# Mutating a minibinder against a Filimonas zeae Cro/C1-type HTH protein

Our target is the Cro/C1-type HTH DNA-binding domain-containing protein from Filimonas zeae.

Target sequence: MITEPPFSTAKKLIDSGHIQNIKDLLDTVPKTRLARAMKTAPERFNKLIENPPLFTFEDAYKIADLIGVDERTLVLIIHEEKVRQQQFKEKAQKTKTKK

Starting binder sequence: SRYTNKFKKLVNKTAKELKKINKEPKLIRALERNRKKALRDVKKIKDDKVFAREAIKLLFKLASALNLHENHDVIMSAVDEVDAMV

A model of the two together, with the target as the first chain:
């Protein structure tokens, strides 16, 4: 567990329900800081963010350990990111097809 | 811990279920390494009060190489069994 900002801030915001998806997490913990702490290549981490189904249980476990939150909470956050991206794609398609 | 043997049975059952989903030889080999490690590591959990929390970590480590979304239901079912165990 990293006990210093921005990781400690992320823990508080997850525990209070203010971080509910990966986009919210990245608004608090910069992408490059998180990828470095996970020891994950930045290009691989970008692919995970862009396509949440690519996350493994190891990826979830690593993030949960770094922040100090329950692994189940991290699984939910990753799932909500998938949902968020699907909803965004559906809205973009509807805007495209409307007159 | 008094839950150790019950958890060992759950690990072996869960690994068997994961092998039905993940057929690639590389993933099968990773599952077997991880299964054996989980069976060793569960013996290190001495405090019954933290058993569920620590055992759930071992289940995530068992599945560590696997895609979360494809294997979610198997692992979360096993997590629920750990919670019911204690």
């Amino acid at each position: 567990m990293i006990t210093e900002p921005p990781f400690s801030t992320a823990k508080k915001l997850i525990d209070s329900g203010h971080i509910q998806n990966i986009k919210d997490l990245l608004d608090t913990v910069p992408k490059t800081r998180l990828a470095r702490a996970m020891k994950t290549a930045p290009e691989r981490f970008n692919k995970l963010i862009e396509n949440p189904p690519l996350f493994t249980f190891e990826d979830a476990y690593k993030i949960a350990d770094l922040i100090g939150v329950d692994e189940r909470t991290l699984v939910l956050i990753i799932h909500e990111e998938k949902v968020r991206q699907q909803q965004f794609k559906e809205k973009a398609q509807k805007t495209k097809t409307k007159k | 811990s008094r839950y150790t043997n019950k958890f060992k049975k759950l690990v072996n059952k869960t690994a068997k279920e994961l092998k039905k989903i993940n057929k690639e030889p590389k993933l099968i080999r990773a599952l077997e390494r991880n299964r054996k490690k989980a069976l060793r590591d569960v013996k290190k959990i001495k405090d019954d009060k933290v058993f569920a929390r620590e055992a759930i970590k071992l289940l995530f480590k068992l599945a560590s190489a696997l895609n979360l979304h494809e294997n979610h239901d198997v692992i979360m079912s096993a997590v629920d069994e750990v919670d019911a165990m204690v």

Every structure and binding outcome we discuss is a computer prediction, not a measurement.

## Phenylalanine 60 to tyrosine

With phenylalanine 60 changed to tyrosine, the binder is predicted to be far inferior to the starting design, our current lead. Phe60, in the binder's third helix, rests against the target's Phe57, Glu71 and Val75. Tyrosine adds just a hydroxyl, yet the variant cannot be placed reliably on the target. Perhaps that polar group finds neither room nor a partner.

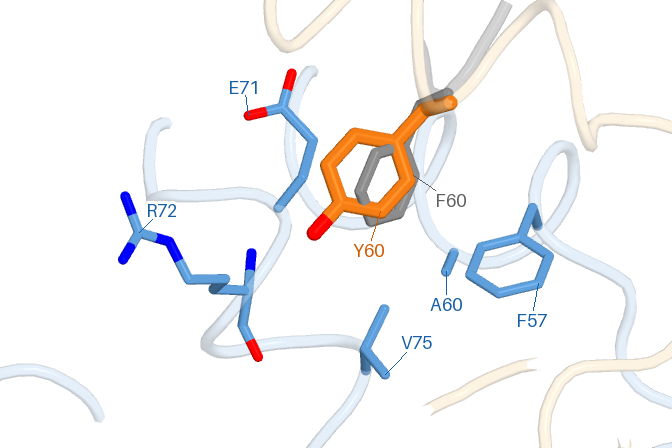
Phenylalanine 60 to tyrosine near the target's Phe57, Glu71 and Val75, with the old side chain gray, the new one orange and target residues blue. These views use one predicted model apiece and draw its polar contacts as dashes; a bond that most other predictions lack is treated as absent in the text.

## Phenylalanine 60 to alanine

Now take phenylalanine 60 to alanine: relative to the current lead, predicted binding deteriorates sharply. Again we get no trustworthy arrangement of the complex. A methyl group presumably cannot cover the target surface that the ring did, and we keep Phe60.

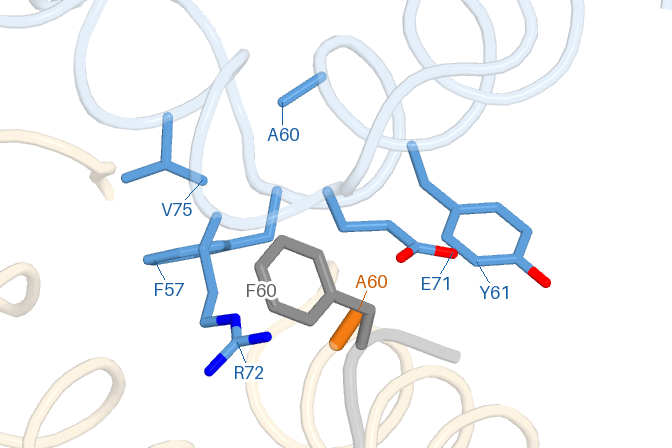
Phenylalanine 60 to alanine, with the target's Phe57, Glu71 and Val75.

## Histidine 72 to phenylalanine

After we mutate histidine 72 to phenylalanine, in the binder's fourth helix, modelled binding improves. The histidine only grazes the target's Phe57 and Val75, whereas phenylalanine settles against Val75, Leu76 and His79. A nonpolar ring plausibly suits this largely hydrophobic patch better.

The neighbors adjust too. The binder's Phe60 reaches target Arg72, its Ser64 meets target Tyr61, and its Asn67 hydrogen-bonds to the backbone of target Pro53, while its Asn71 leaves target Phe57. This variant becomes the current lead.

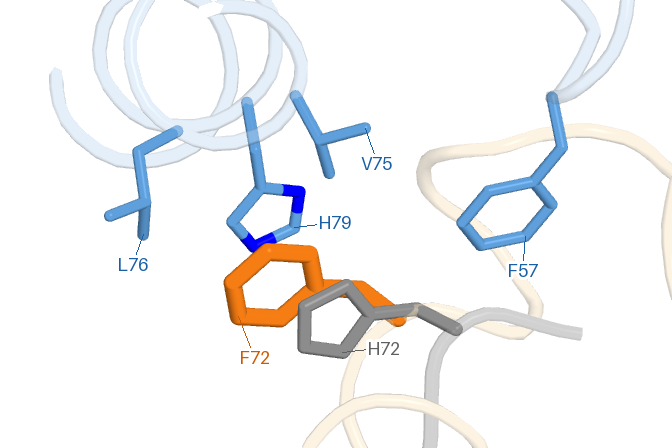
Histidine 72 to phenylalanine, with the target's Phe57, Val75, Leu76 and His79.

## Serine 64 to histidine

Serine 64 to histidine gives a predicted interface that is likely worse than the current lead's. In the loop after the binder's third helix, Ser64 makes a backbone-to-backbone hydrogen bond with the target's Glu58 and touches both Glu58 and Tyr61. Histidine keeps the Glu58 interactions but loses Tyr61, suggesting that the larger side chain fits awkwardly. We set it aside.

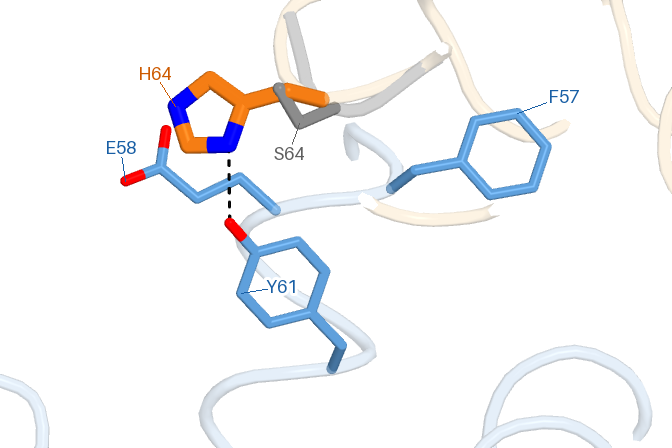
Serine 64 to histidine, with the target's Glu58 and Tyr61.

## Lysine 61 to threonine

For lysine 61 to threonine, predicted affinity falls below the current lead's. From the binder's third helix, Lys61 lies against the target's Tyr61, as lysine's long carbon chain often does with aromatic rings. Threonine, probably too short, makes no lasting contact, and the binder's Ser64 loses that tyrosine as well. Lysine stays.

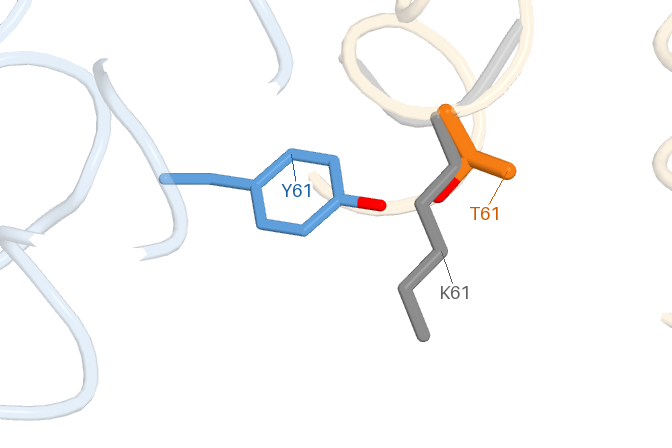
Lysine 61 to threonine, with the target's Tyr61.

## Alanine 63 to glutamine

With alanine 63 changed to glutamine, we expect a much poorer binder than the current lead. Ala63, in the third helix, sets its methyl group against the target's Phe57. Glutamine yields no dependable bound structure. It is both larger and more polar, and this variant alone cannot tell us which matters. We retain alanine.

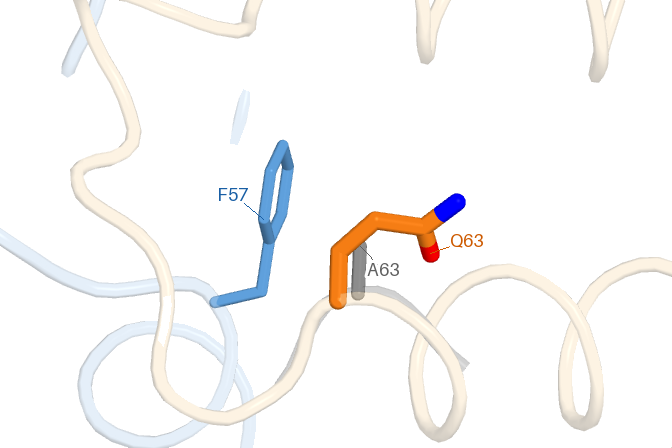
Alanine 63 to glutamine, with the target's Phe57.

## Serine 64 to alanine

Next, serine 64 to alanine: against the current lead, predicted binding improves. The backbone hydrogen bond to the target's Glu58 survives, as does the contact with its Tyr61, while the packing against Glu58 disappears. No contact is gained, so the explanation is uncertain, but a plain methyl may sit beside the tyrosine ring more comfortably than a hydroxyl does. We carry Ala64 forward with Phe72.

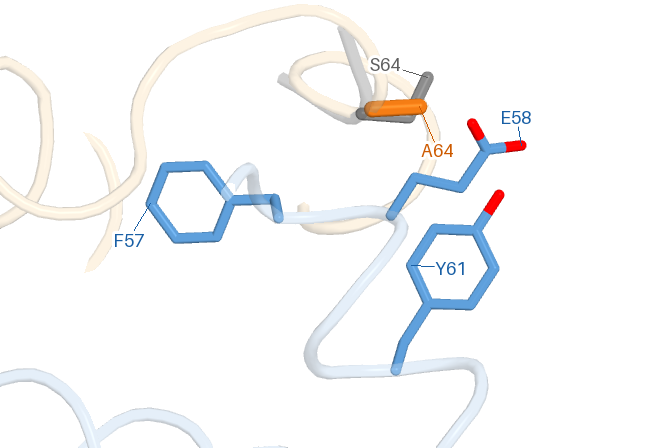
Serine 64 to alanine, with the target's Glu58 and Tyr61.

## Aspartate 83 to glutamate

After aspartate 83 becomes glutamate, modelled binding remains comparable to the current lead's. Both acids form a salt bridge from the binder's fourth helix to the target's Arg72, whose long, flexible side chain can apparently accommodate either length. With no clear gain, we keep aspartate.

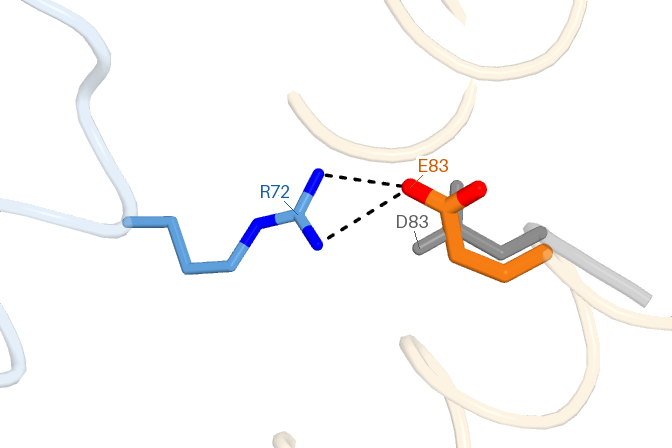
Aspartate 83 to glutamate, with the target's Arg72.

## Alanine 64 to arginine

Alanine 64 to arginine is likely, by the prediction, to bind less well than the current lead. Arginine keeps the backbone bond to the target's Glu58, adds packing and a salt bridge there, and trades alanine's packing on target Tyr61 for a hydrogen bond. The binder's Asn71 also regains target Phe57.

So why don't the extra contacts help? Polar groups must shed water to pair up, and that cost may cancel the benefit. Together with histidine, this suggests that the position prefers something small. Alanine stays.

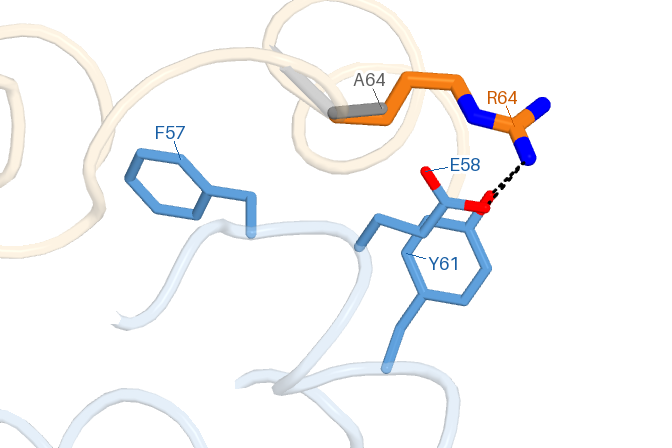
Alanine 64 to arginine, with the target's Glu58 and Tyr61.

## Alanine 63 to isoleucine

For alanine 63 to isoleucine, computed affinity drops far below the current lead's. Isoleucine still touches the target's Phe57, and the binder's Asn71 now does too. But the binder's Lys57, Lys61 and Leu68 lose the target's Glu71, Tyr61 and Thr56, respectively. The branched side chain seems to wedge the surfaces apart. Since it is nonpolar, size looks like the problem, and we keep alanine.

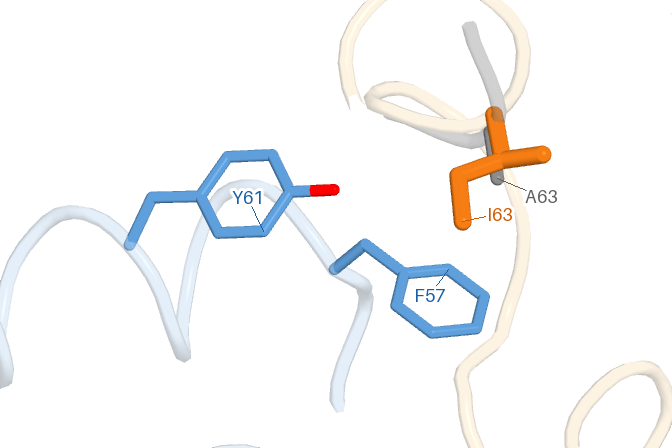
Alanine 63 to isoleucine, with the target's Phe57 and Tyr61.

## Aspartate 80 to glutamate

With aspartate 80 changed to glutamate, the binder is predicted to be about equivalent to the current lead. Neither side chain at this fourth-helix position holds a persistent contact with the target, and the charge is the same, so there is little to change. Aspartate remains.

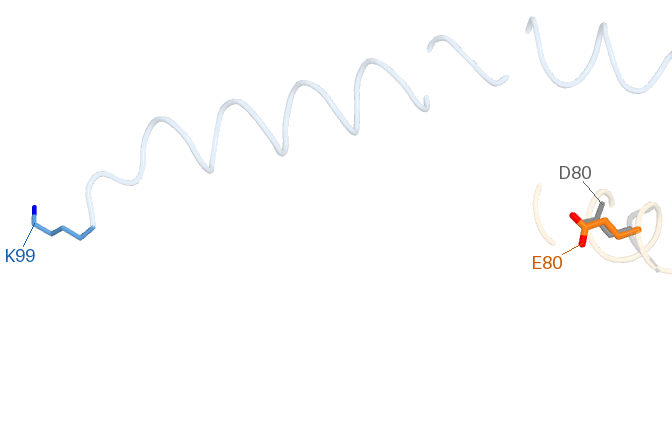
Aspartate 80 to glutamate, with the target's Lys99.

## Phenylalanine 60 to glycine

Consider phenylalanine 60 to glycine: relative to the current lead, predicted binding deteriorates. The ring's contacts with the target's Phe57, Glu71, Arg72 and Val75 give way to a faint brush with Phe57 and Tyr61. The binder's Ile56 gains a backbone hydrogen bond to target Tyr61, but its Lys61 loses that residue.

The drop is milder than with alanine, which the contacts don't explain, although the lead has changed in between. Phe60 stays.

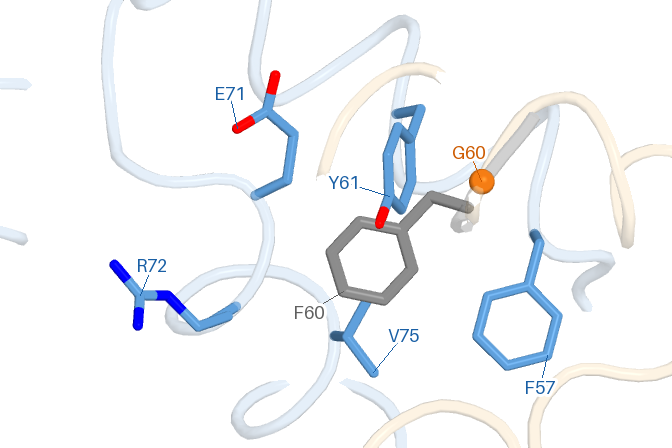
Phenylalanine 60 to glycine, with the target's Phe57, Tyr61, Glu71, Arg72 and Val75.

## Alanine 63 to leucine

After we mutate alanine 63 to leucine, modelled binding is far weaker than the current lead's. Where alanine fits against the target's Phe57, leucine leaves us without a credible complex. It branches farther from the backbone than isoleucine, but that evidently doesn't relieve the presumed crowding. We discard it.

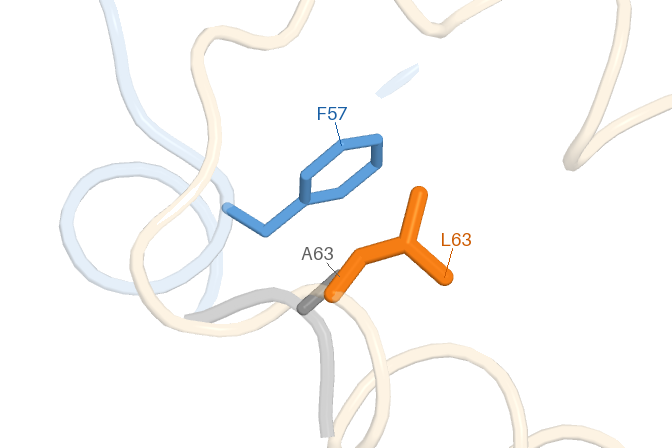
Alanine 63 to leucine, with the target's Phe57.

## Lysine 61 to tyrosine

Lysine 61 to tyrosine gives a modelled interface that is likely poorer than the current lead's. You might picture two rings stacking, but the binder's new tyrosine hardly reaches the target's Tyr61. Given the threonine result too, lysine may offer a useful combination of length and flexibility, and we keep it.

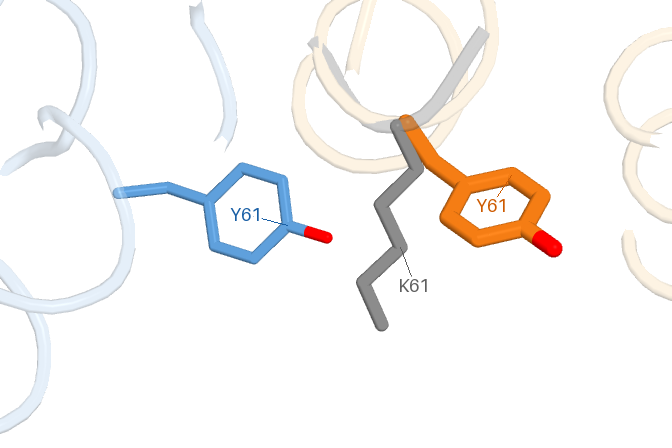
Lysine 61 to tyrosine, with the target's Tyr61.

## Histidine 69 to glutamate

For histidine 69 to glutamate, predicted affinity rises above the current lead's. In the lead, this loop histidine touches the target's Pro53, Ile78, His79 and Lys82, and hydrogen-bonds to His79 and the backbone of Pro52. Glutamate keeps only the His79 and Lys82 interactions, but adds a salt bridge to Lys82. Next door, the binder's Leu68 lets go of the target's Thr56 and His79.

We have fewer contacts, then, but a negative charge facing a positive one, which probably accounts for the gain. Glu69 joins Ala64 and Phe72 in the current lead.

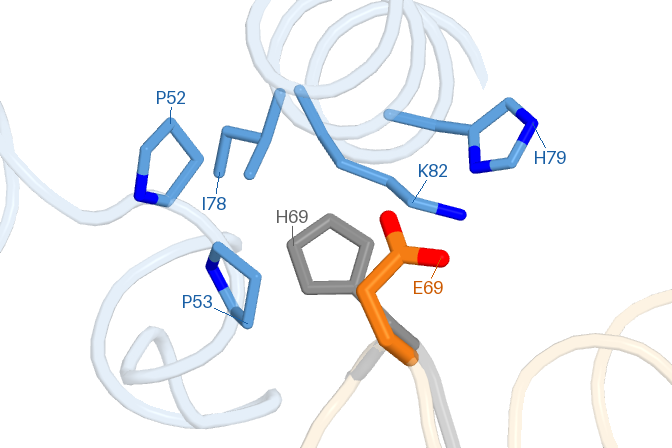
Histidine 69 to glutamate, with the target's Pro52, Pro53, Ile78, His79 and Lys82.

## Leucine 68 to methionine

With leucine 68 changed to methionine, we predict a binder inferior to the current lead. From the binder's loop, Leu68 forms a backbone-to-backbone hydrogen bond with the target's Phe55 and nestles among Phe55, Phe57, Val75 and Ile78. Methionine keeps all this and adds Thr56.

But watch the binder's Glu69: it gains target Pro53 while losing its hydrogen bond to His79 and its packing on His79 and Lys82. The longer side chain may shift the loop at its neighbor's expense. Leucine stays.

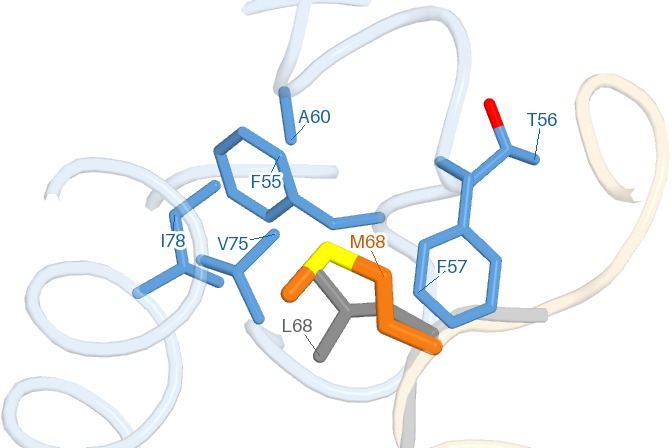
Leucine 68 to methionine, with the target's Phe55, Thr56, Phe57, Val75 and Ile78.

## Alanine 63 to phenylalanine

Take alanine 63 to phenylalanine: relative to the current lead, predicted binding deteriorates greatly. Alanine's contact with the target's Phe57 gives way to a complex that cannot be modelled with any assurance. As with glutamine, isoleucine and leucine, the simplest reading is a lack of space, so alanine remains.

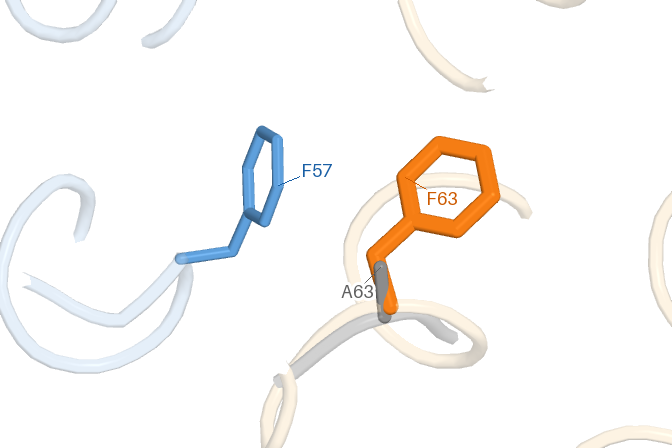
Alanine 63 to phenylalanine, with the target's Phe57.

## What this target wants from a binder

Our best design combines histidine 72 to phenylalanine, serine 64 to alanine and histidine 69 to glutamate. It is predicted to bind far better than the starting design, with a confidently modelled interface.

Final binder sequence: SRYTNKFKKLVNKTAKELKKINKEPKLIRALERNRKKALRDVKKIKDDKVFAREAIKLLFKLAAALNLEENFDVIMSAVDEVDAMV

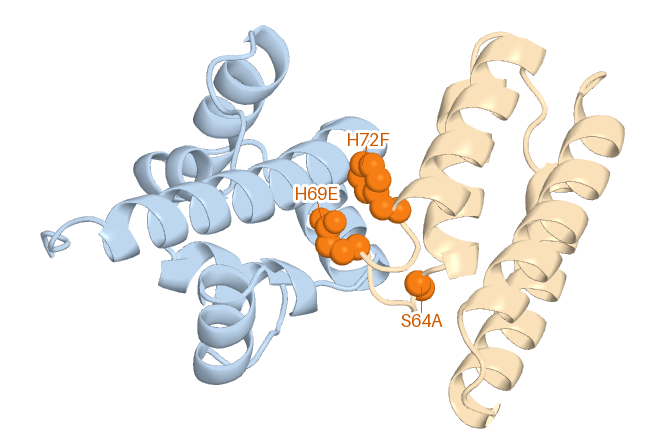
The whole final complex, with the target pale blue, the binder pale orange and side chains that differ from the start as orange spheres.

The predictions favor a closely fitted hydrophobic center around the target's Phe57 and Val75. On the binder, that means phenylalanine at 60 and 72, leucine at 68 and little alanine at 63. The binder's Ile75, Met76 and Val79 extend the packing, though we haven't varied them.

They also favor a loop whose backbone, at binder positions 64, 66 and 68, hydrogen-bonds to the backbone of the target's Glu58, Phe57 and Phe55. Beside the target's Tyr61, the preferred residues are a small alanine at 64 and a long, flexible lysine at 61. Acids suit the target's positive charges: glutamate at 69 for Lys82, and either aspartate or glutamate at 83 for Arg72.

What the predictions tell us to avoid is, above all, enlarging binder position 63 or replacing the phenylalanine at 60, even with tyrosine. They also discourage bulky polar residues at 64, threonine or tyrosine at 61, and methionine at 68. On this surface, good fit and well-placed charges appear to matter more than simply adding contacts.